Mutations in an antibody Fv directed at a staphylococcal lipoprotein

The target was a cystatin-like fold lipoprotein from Staphylococcus: MKKYYAFLLSLVLILGACGNKYDEEIDSVAKEVNKDISKNDEEFVRYNKDKANTYVYDDGNIIILNYKSMKDSDVDVYKLYKKNQTSGQYEYESGAAKKYMKNNEPDYKEENMK

The starting Fv had these chains: VH: QVQLQESGPGLVKPSETLSLTCTVSGFSIGESFFHWVRQAPGKGLEWLGVIDDDGDPKYNTPFTSRLTISVDTSKNQFSLKLSSVTAADTAVYYCARTYGSLELHWGQGTLVTVSS VL: EIVLTQSPDFQSVTPKEKVTITCRASQSVSSGIHWYQQKPDQSPKLLIKHATTLESGIPSRFSGSGSGTDFTLTINSLEAEDAATYYCQQSKGLRLTFGQGTKLEIK

Co-folded model of the target and the binder:
């Protein structure tokens, strides 16, 4: 009986902590990725976490976005953002996302694409 | 401004491997998809394949056994290798870029002739 | 594979005439059709993206229309410099295909 309640509490805390723990970091990356899509953005679809896959690694230091960024297409992209420890801002790192995902497990993920 | 420049030998012997490099200036390769397209003399455009910023290629089906596309992000270059060439592989070879959407922005092209 | 069929293959045209080139896709590509102009010994040049959007610097005599499977490139009043081969391209996925081309010549 106590084992059952402890299991339920652990499950709830994991889900709640994961979902809320990284909201600020995800919002920072969302702002960063979407500012490059300027006012003249008819060619890009904006990142929206409710329609994307979002992966958080290394206690928030690495965030990978996977979403359909291309207008009139089924093509999706993977974008890796790495937190600069001095500025606290996230910076895009090219050519790294899929390899990082193959070699690392996320601390948190939301898979909302489709 | 973004520039794409194809380079490589203009003449390749039959049965050998055609090898081309596309050098990209004005941005990082990791923000784009890069395509190879060819055009035989007097013929239409033929899509060969694409590579993304992670080096993950996709090939046009007839070429899957002969074609290799790769990327070197440290040099802002991506490459094409087409093995076992014949005279039918004589063409102008273009590298091209998609950024944000999938319309192509083309390099200047380079003629490769397959002949003894 | 998405096949694009252009019509006509060839047209000889008098200046100032209206020219219509069609591109038919074997399956729906939504508005993912792009049009290119290619002159001899040159790389293709983007004219129209996403079926209807005129690329910056392209003369307004060029326009595009259509969605789904049937697309049209229109040159409303042909200029001598418009003699070229025209291609459509689809981008529903990363695997691109082109139409066979339409060659326009000046009479």
């Amino acid at each position: 009986m106590k084992k059952y309640y402890a299991f339920l509490l652990s499950l709830v805390l994991i889900l709640g902590a994961c979902g809320n723990k990284y909201d600020e970091e995800i919002d920072s990356v969302a702002k960063e990725v979407n500012k490059d899509i300027s006012k003249n953005d008819e060619e890009f679809v904006r990142y929206n976490k409710d329609k994307a896959n979002t992966y958080v690694y290394d206690d928030g230091n690495i965030i990978i976005l996977n979403y359909k960024s291309m207008k009139d297409s089924d093509v999706d992209v993977y974008k890796l953002y790495k937190k600069n420890q001095t500025s606290g801002q996230y910076e895009y790192e090219s050519g790294a996302a899929k390899k990082y995902m193959k070699n690392n497990e996320p601390d948190y993920k939301e898979e909302n694409m489709k | 401004q973004v520039q794409l420049q194809e380079s490589g030998p203009g003449l390749v012997k039959p049965s050998e491997t055609l090898s081309l490099t596309c050098t990209v200036s004005g941005f990082s390769i990791g923000e784009s998809f890069f395509h190879w397209v060819r055009q035989a003399p007097g013929k239409g455009l033929e899509w060969l394949g694409v590579i993304d910023d992670d080096g993950d290629p996709k090939y046009n089906t007839p070429f899957t056994s002969r074609l290799t596309i790769s990327v070197d992000t440290s040099k802002n270059q991506f490459s094409l290798k087409l093995s076992s060439v014949t005279a039918a592989d004589t063409a102008v070879y273009y590298c091209a870029r998609t950024y944000g959407s999938l319309e192509l922005h083309w390099g200047q092209g380079t003629l490769v002739t397959v002949s003894s | 594979e998405i096949v694009l069929t252009q019509s006509p293959d060839f047209q000889s045209v008098t200046p100032k005439e209206k020219v219509t080139i069609t591109c038919r896709a074997s399956q729906s590509v939504s508005s993912g059709i792009h049009w290119y102009q290619q002159k001899p010994d040159q790389s293709p040049k983007l004219l129209i993206k996403h079926a209807t959007t005129l690329e910056s610097g392209i003369p307004s005599r060029f326009s595009g229309s259509g969605s789904g499977t049937d697309f049209t490139l229109t040159i409303n009043s042909l200029e001598a410099e418009d003699a070229a081969t025209y291609y459509c391209q689809q981008s529903k996925g990363l695997r691109l295909t082109f139409g066979q081309g339409t060659k326009l010549e000046i009479k």

The site combined an exposed strand surface with the loops around it. In the middle, target Met70, Val75 and Val77 formed a hydrophobic patch. On one side lay the loop carrying Glu42, Glu43 and Phe44, and on another the stretch from Tyr92 to Lys98, which faced CDR-H1 and CDR-H2. VL met the target mainly between Lys71 and Val75.

Binding was never measured, and every structure and outcome here came from a structure prediction model. Each mutant was compared with its parent, the best design up to that point. Antibody residues are marked VH or VL and numbered sequentially along each chain; unmarked residues belong to the target.

The first mutant combined VH phenylalanine 33 to tyrosine with VL leucine 94 to phenylalanine, and predicted affinity decreased. In the parent, VH Phe33 lay against Met70, Val75 and Val77, and VL Leu94 also touched Val75. The mutant could not be placed reliably. Added polarity or bulk may have disturbed this patch, but the two effects could not be separated.

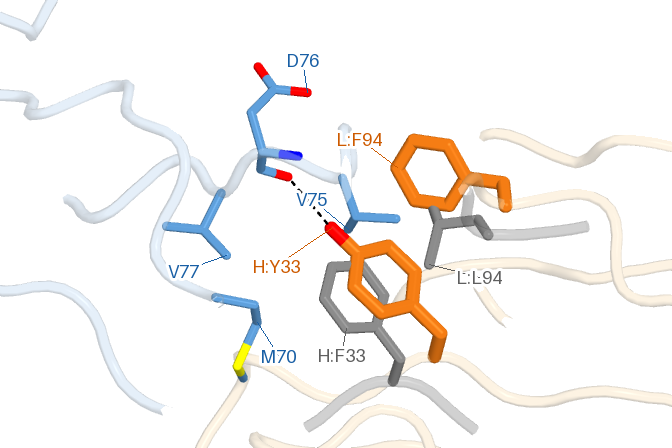
VH phenylalanine 33 to tyrosine and VL leucine 94 to phenylalanine near Met70, Val75 and Val77, with old side chains gray, new ones orange and target residues blue. Throughout, dashed lines are the polar contacts of just the one model drawn; the text follows the consensus of the predictions, so the two can differ.

Changing VH serine 101 to arginine lowered predicted affinity. The serine had rested against Glu43, so a positive charge might have seemed suitable, yet no dependable binding mode emerged. Perhaps the position lacked room for so long a side chain.

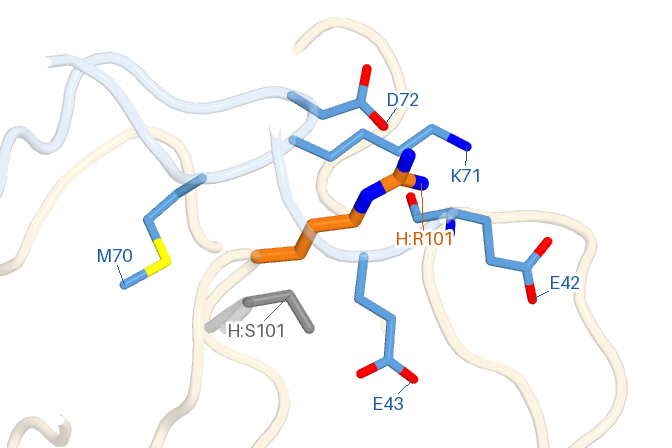
VH serine 101 to arginine, overlaid on the parent's pose, with Glu42, Glu43 and Lys71.

VH serine 28 to histidine, together with VH glycine 100 to phenylalanine, decreased predicted affinity. VH Ser28 had no consistent partner, while VH Gly100 sat at the edge of contact with Glu43, Phe44 and Ser69 through Lys71. A ring could have crowded those two target loops, although the mutant's position was uncertain and the histidine may have contributed.

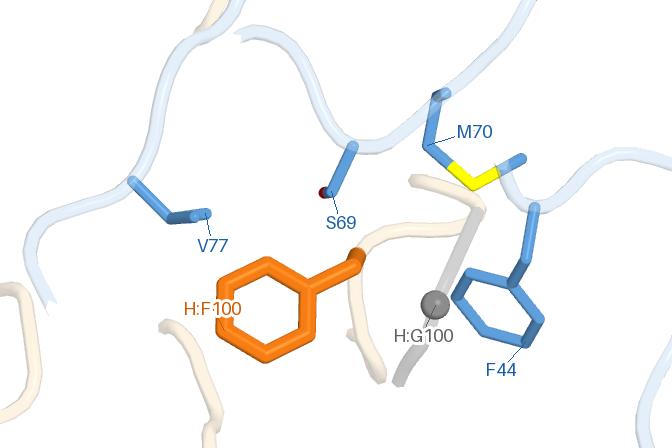
VH glycine 100 to phenylalanine among Phe44, Ser69, Met70 and Val77.

With VH serine 101 to isoleucine and VL serine 31 to tryptophan, predicted affinity fell sharply. The VH serine had contacted Glu43, and the VL serine had grazed Asp72. Both mutations put hydrophobic bulk where a small polar group had faced a carboxylate, a plausible cost, though there was no trustworthy complex to confirm it.

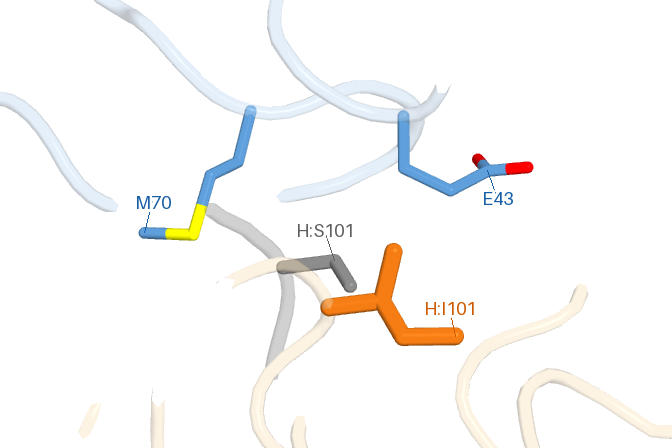
VH serine 101 to isoleucine beside Glu43 and Met70.

Pairing VH glycine 30 to serine with VH glycine 100 to alanine reduced predicted affinity. VH Gly30 had only brushed Tyr92 and Ser94, and VH Gly100 was just as lightly engaged. Even these small additions left the docking unresolved. Either glycine might have allowed a close approach or a backbone conformation that other residues disfavor.

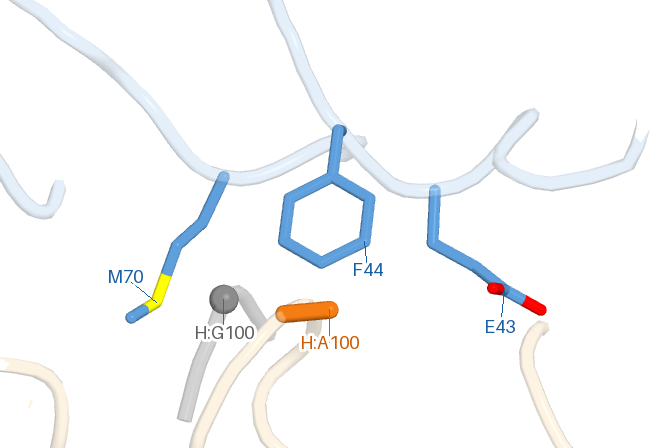
VH glycine 100 to alanine with Glu43, Phe44 and Met70.

VH glycine 100 to isoleucine was made alone, and predicted affinity decreased. The Fv again had no well-defined placement, but this time the loss belonged to one position. The glycine's faint contacts with the Glu43 and Met70 loops probably reflected a narrow passage with little room for a side chain.

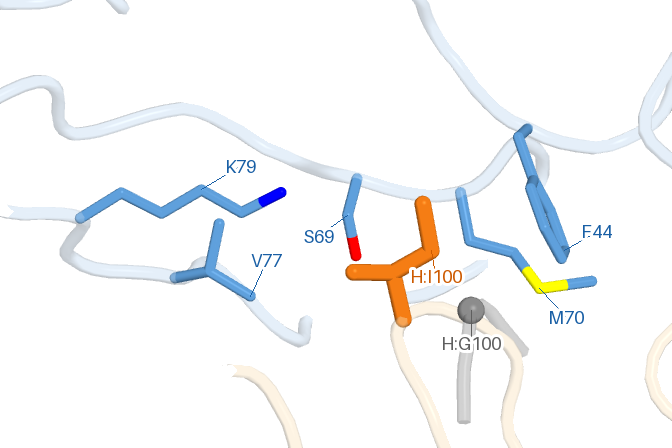
VH glycine 100 to isoleucine near Phe44, Met70, Val77 and Lys79.

A mutant carrying VH glycine 30 to serine and VL leucine 94 to tyrosine had lower predicted affinity. The glycine had been near Tyr92 and Ser94, and the leucine against Val75. The new contacts could not be read with confidence, so the structure did not say which mutation was responsible.

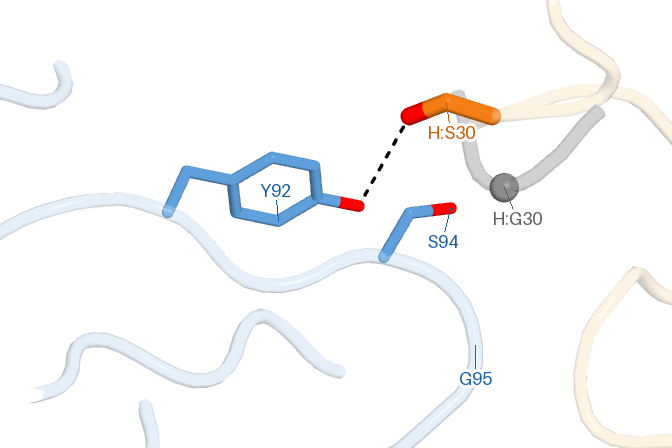
VH glycine 30 to serine beside Tyr92, Ser94 and Gly95.

VH tyrosine 99 to leucine came with VH glutamate 103 to glutamine, and predicted affinity increased. The tyrosine had leaned on Phe44, whereas the leucine met Glu42. The glutamine removed a negative charge close to Glu43, which likely eased repulsion. The Fv also shifted: VH Arg97 formed a salt bridge with Glu42, VH Gly100 made a main-chain hydrogen bond to the same residue, and VH Thr98 reached Met70. In exchange, VH Asp56 lost its salt bridge to Lys98, and VH Ser101 and VH Leu102 lost their packing against Glu43 and Val75, respectively. Neither mutation could take sole credit, and both passed into the new parent.

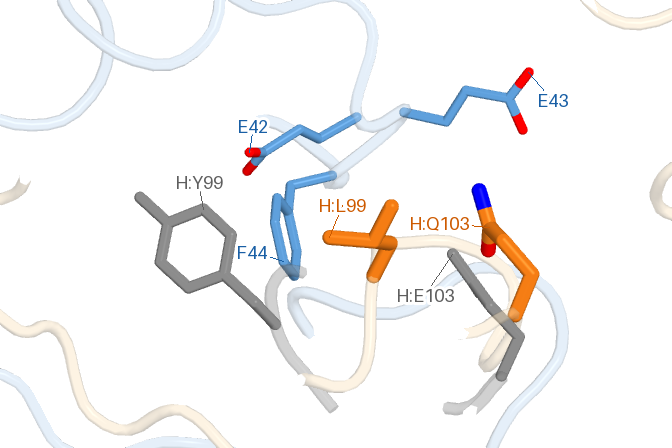
VH tyrosine 99 to leucine and VH glutamate 103 to glutamine with Glu42, Glu43 and Phe44.

Taking VH leucine 99 to tryptophan brought predicted affinity down. The indole lay against Asp41 and Phe44 instead of Glu42, and the Fv moved again. Some earlier contacts returned, including the VH Asp56 salt bridge, but VH Arg97 let go of Glu42, VH Thr98 left Met70, and the VH Gly30 backbone lost a hydrogen bond to Tyr92. An aromatic ring here, whether tyrosine or tryptophan, seemed to favor a less productive seating of CDR-H3.

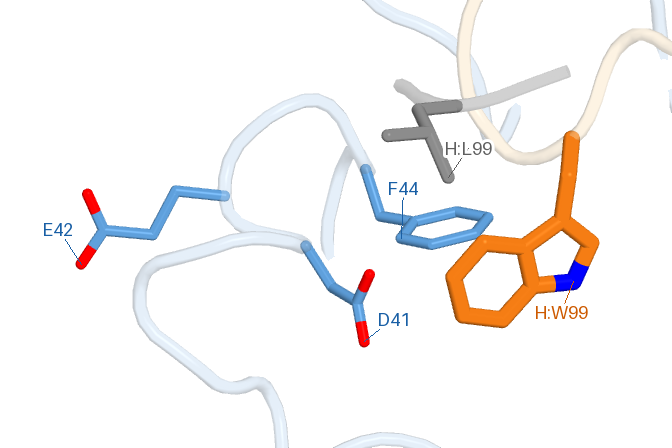
VH leucine 99 to tryptophan next to Asp41, Glu42 and Phe44.

VH aspartate 54 to lysine produced a large decrease in predicted affinity. The aspartate had lain against Lys98, and its replacement gave no convincing complex. The simplest reading was electrostatic, since reversing the charge would set one lysine against another.

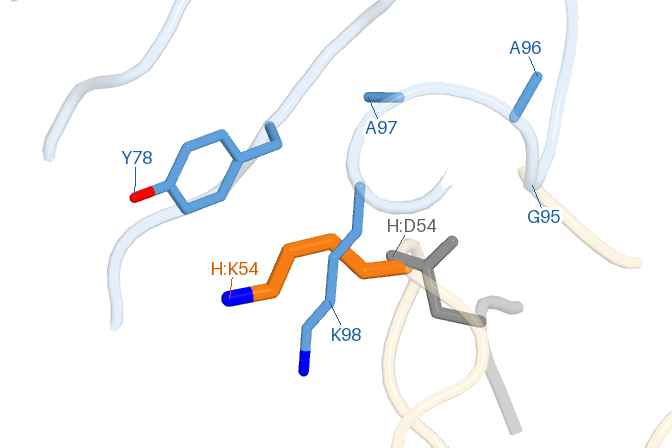
VH aspartate 54 to lysine near Tyr78 and Gly95 through Lys98.

When VH phenylalanine 33 to tyrosine was combined with VH glycine 100 to serine, predicted affinity declined. The tyrosine kept the contacts with Met70, Val75 and Val77 and added a hydrogen bond to the Asp76 backbone. The serine pressed against Glu43 and Phe44 and retained the glycine's main-chain bond to Lys71, but not the one to Glu42. VL Lys49 also stopped packing against Glu43. Disturbance of the acidic loop would fit the other mutants at VH position 100, though the tyrosine's share remained unknown.

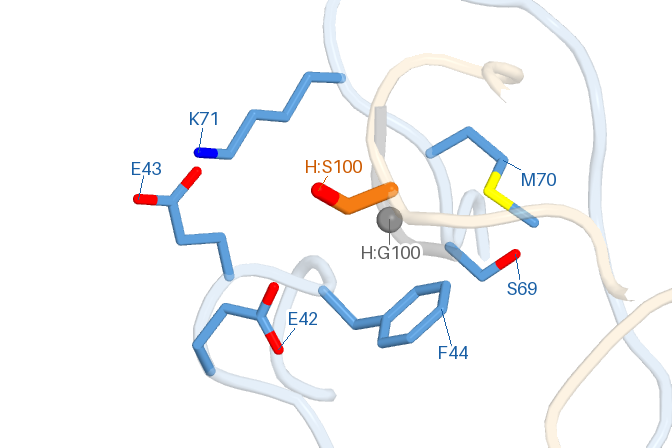
VH glycine 100 to serine with Glu42 through Phe44 and Ser69 through Lys71.

VH serine 28 to asparagine and VH aspartate 53 to leucine together raised predicted affinity. At VH position 28, a glancing contact moved from Tyr92 to Asp36. The leucine, like the aspartate, only skimmed Tyr92, Ser94 and Gly95, while nearby VH Asp56 regained its salt bridge to Lys98. The mutated residues' own contacts did little to explain the gain, which may have been indirect. Both were carried forward.

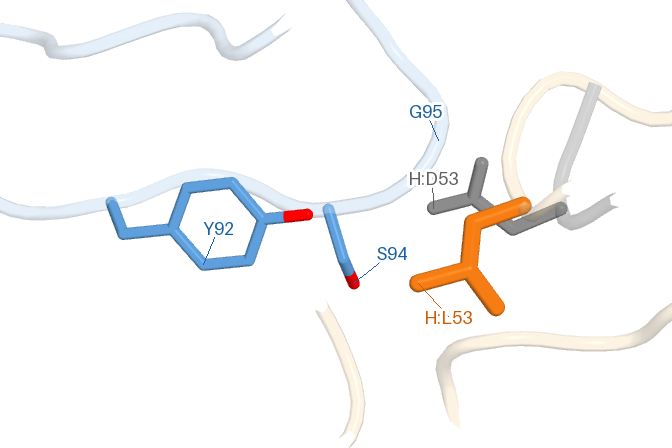
VH aspartate 53 to leucine beside Tyr92, Ser94 and Gly95.

After VH serine 101 was changed to aspartate, predicted affinity dropped steeply. In this parent the serine was hydrogen bonded to Glu43. A carboxylate would be expected to lose that bond and repel the glutamate, although the mutant's geometry was too uncertain to inspect. Since arginine had also been unfavorable, the preference appeared to be for a small, neutral hydrogen bond donor.

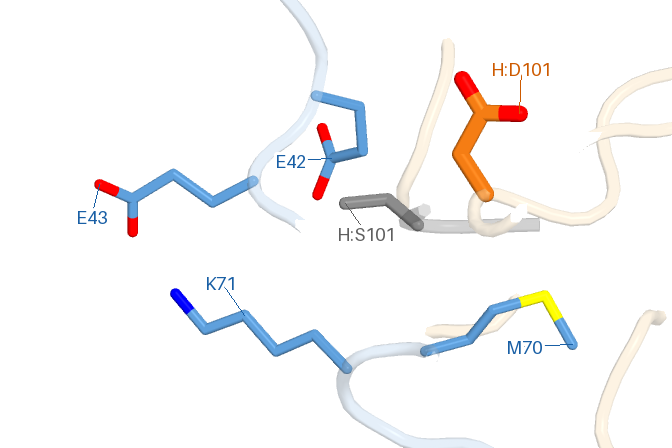
VH serine 101 to aspartate near Glu42, Glu43, Met70 and Lys71.

Mutating VH serine 32 to tyrosine increased predicted affinity. The serine had made no lasting contact, whereas the ring reached Val77 and Tyr78 on the target strand, and VH Ile29 came against Ile37. The tyrosine probably helped by covering unused surface next to the central hydrophobic patch. This mutant became the parent.

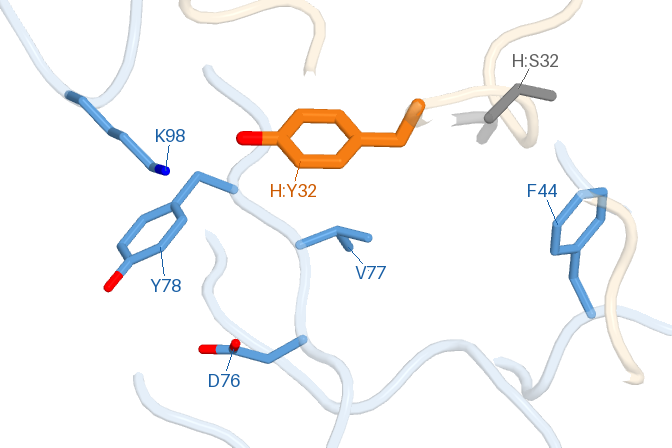
VH serine 32 to tyrosine with Asp76, Val77 and Tyr78.

VH glycine 100 to arginine decreased predicted affinity greatly. The arginine found Phe44, but the glycine's main-chain hydrogen bond to Lys71 disappeared, as did the packing of VL Lys49 against Glu43. As with serine, a new side-chain contact seemed poor compensation for the close approach of the backbone.

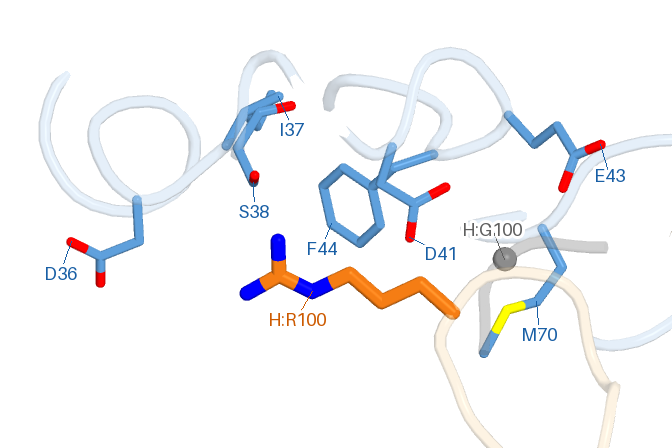
VH glycine 100 to arginine among Ile37, Asp41, Glu43, Phe44 and Met70.

For VH leucine 99 to methionine with VL leucine 94 to aspartate, predicted affinity was far below the parent's. The VH leucine had by then only light contact with Asp41, Phe44 and Met70, and the methionine was similarly loose near Asn40 and Glu43. The VL aspartate largely gave up the leucine's contact with Val75. The Fv changed position and gained hydrogen bonds to Ser73 and Ala96, but VH Ile29 parted from Ile37 and Lys79, and VH Tyr32 from Tyr78. Placing a charge beside valine was a likely cost, though it was not tested alone.

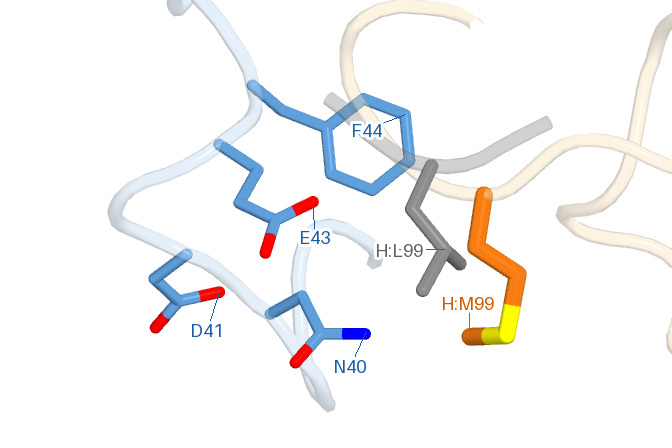
VH leucine 99 to methionine near Asn40, Asp41, Glu43 and Phe44.

With VH leucine 53 to isoleucine, predicted affinity rose. Where leucine had scarcely reached the target, isoleucine settled onto Ser94 and Gly95. VH Tyr32 also gained a hydrogen bond to the Tyr78 backbone and a contact with Lys79. Branching closer to the main chain may have suited the shallow surface offered by serine and glycine. The isoleucine was kept.

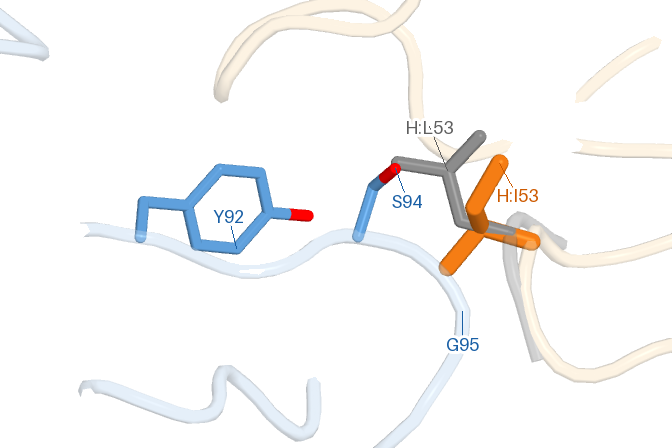
VH leucine 53 to isoleucine with Tyr92, Ser94 and Gly95.

Changing VH leucine 102 to valine caused a large fall in predicted affinity. Leucine had spanned Met70 and Val75, but valine reached only Met70. Hydrogen bonds appeared at Ser73, Asp74 and Ala96, and VH Glu31 no longer lay close to Glu42, while VH Tyr32 lost Lys79 and VH Asp54 lost its bond to the Lys98 backbone. The polar gains apparently could not make up for poorer coverage of the hydrophobic patch.

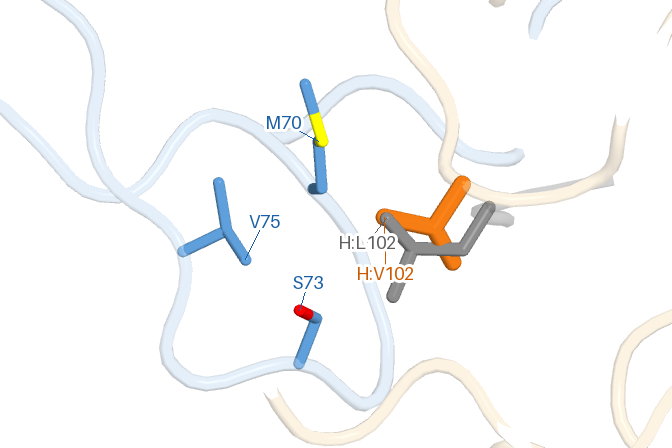
VH leucine 102 to valine beside Met70, Ser73 and Val75.

The best design was therefore the parent that acquired VH Ile53. It differed from the start by Asn28, Tyr32, Ile53, Leu99 and Gln103, all in VH, and had a confidently modelled interface and much higher predicted affinity.

Its sequence was: VH: QVQLQESGPGLVKPSETLSLTCTVSGFNIGEYFFHWVRQAPGKGLEWLGVIDIDGDPKYNTPFTSRLTISVDTSKNQFSLKLSSVTAADTAVYYCARTLGSLQLHWGQGTLVTVSS VL: EIVLTQSPDFQSVTPKEKVTITCRASQSVSSGIHWYQQKPDQSPKLLIKHATTLESGIPSRFSGSGSGTDFTLTINSLEAEDAATYYCQQSKGLRLTFGQGTKLEIK

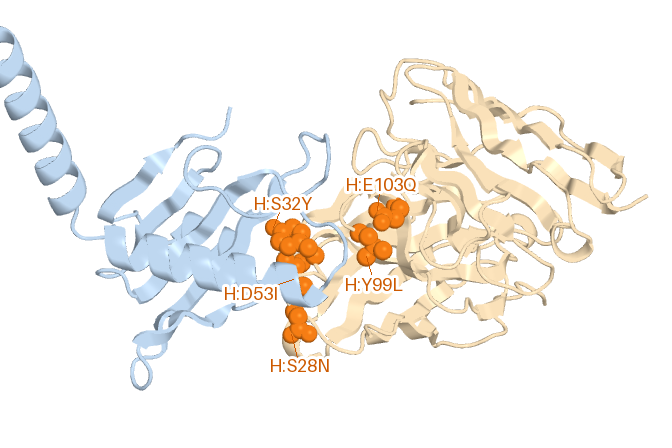
The whole final complex, with the target pale blue, the Fv pale orange and side chains that differ from the start as orange spheres.

Overall, the predictions favored hydrophobic cover over Met70, Val75 and Val77, supplied by VH Phe33, VH Leu102 and VL Leu94. They favored extending that cover along the strand with an aromatic residue, VH Tyr32, and onto Ser94 and Gly95 with a branched one, VH Ile53, while VH Ile29 lay against the neighboring helix. Around Lys98 they favored acidic partners: VH Asp52, VH Asp54 and VH Asp56 all engaged it, although only VH Asp54 was tested.

At Glu42 and Glu43, the preferred models offered positive charges from VH Arg97 and VL Lys49, neutral hydrogen bonding from VH Ser101 and VH Gln103, an aliphatic VH Leu99, and the bare backbone of VH Gly100. The predictions argued against a side chain at VH position 100, a large ring at VH 99, bulk or charge at VH 101, a shorter residue at VH 102 and a positive charge facing Lys98. Replacements of VH Phe33 and VL Leu94 were also disfavored, with less certainty because each came with another mutation.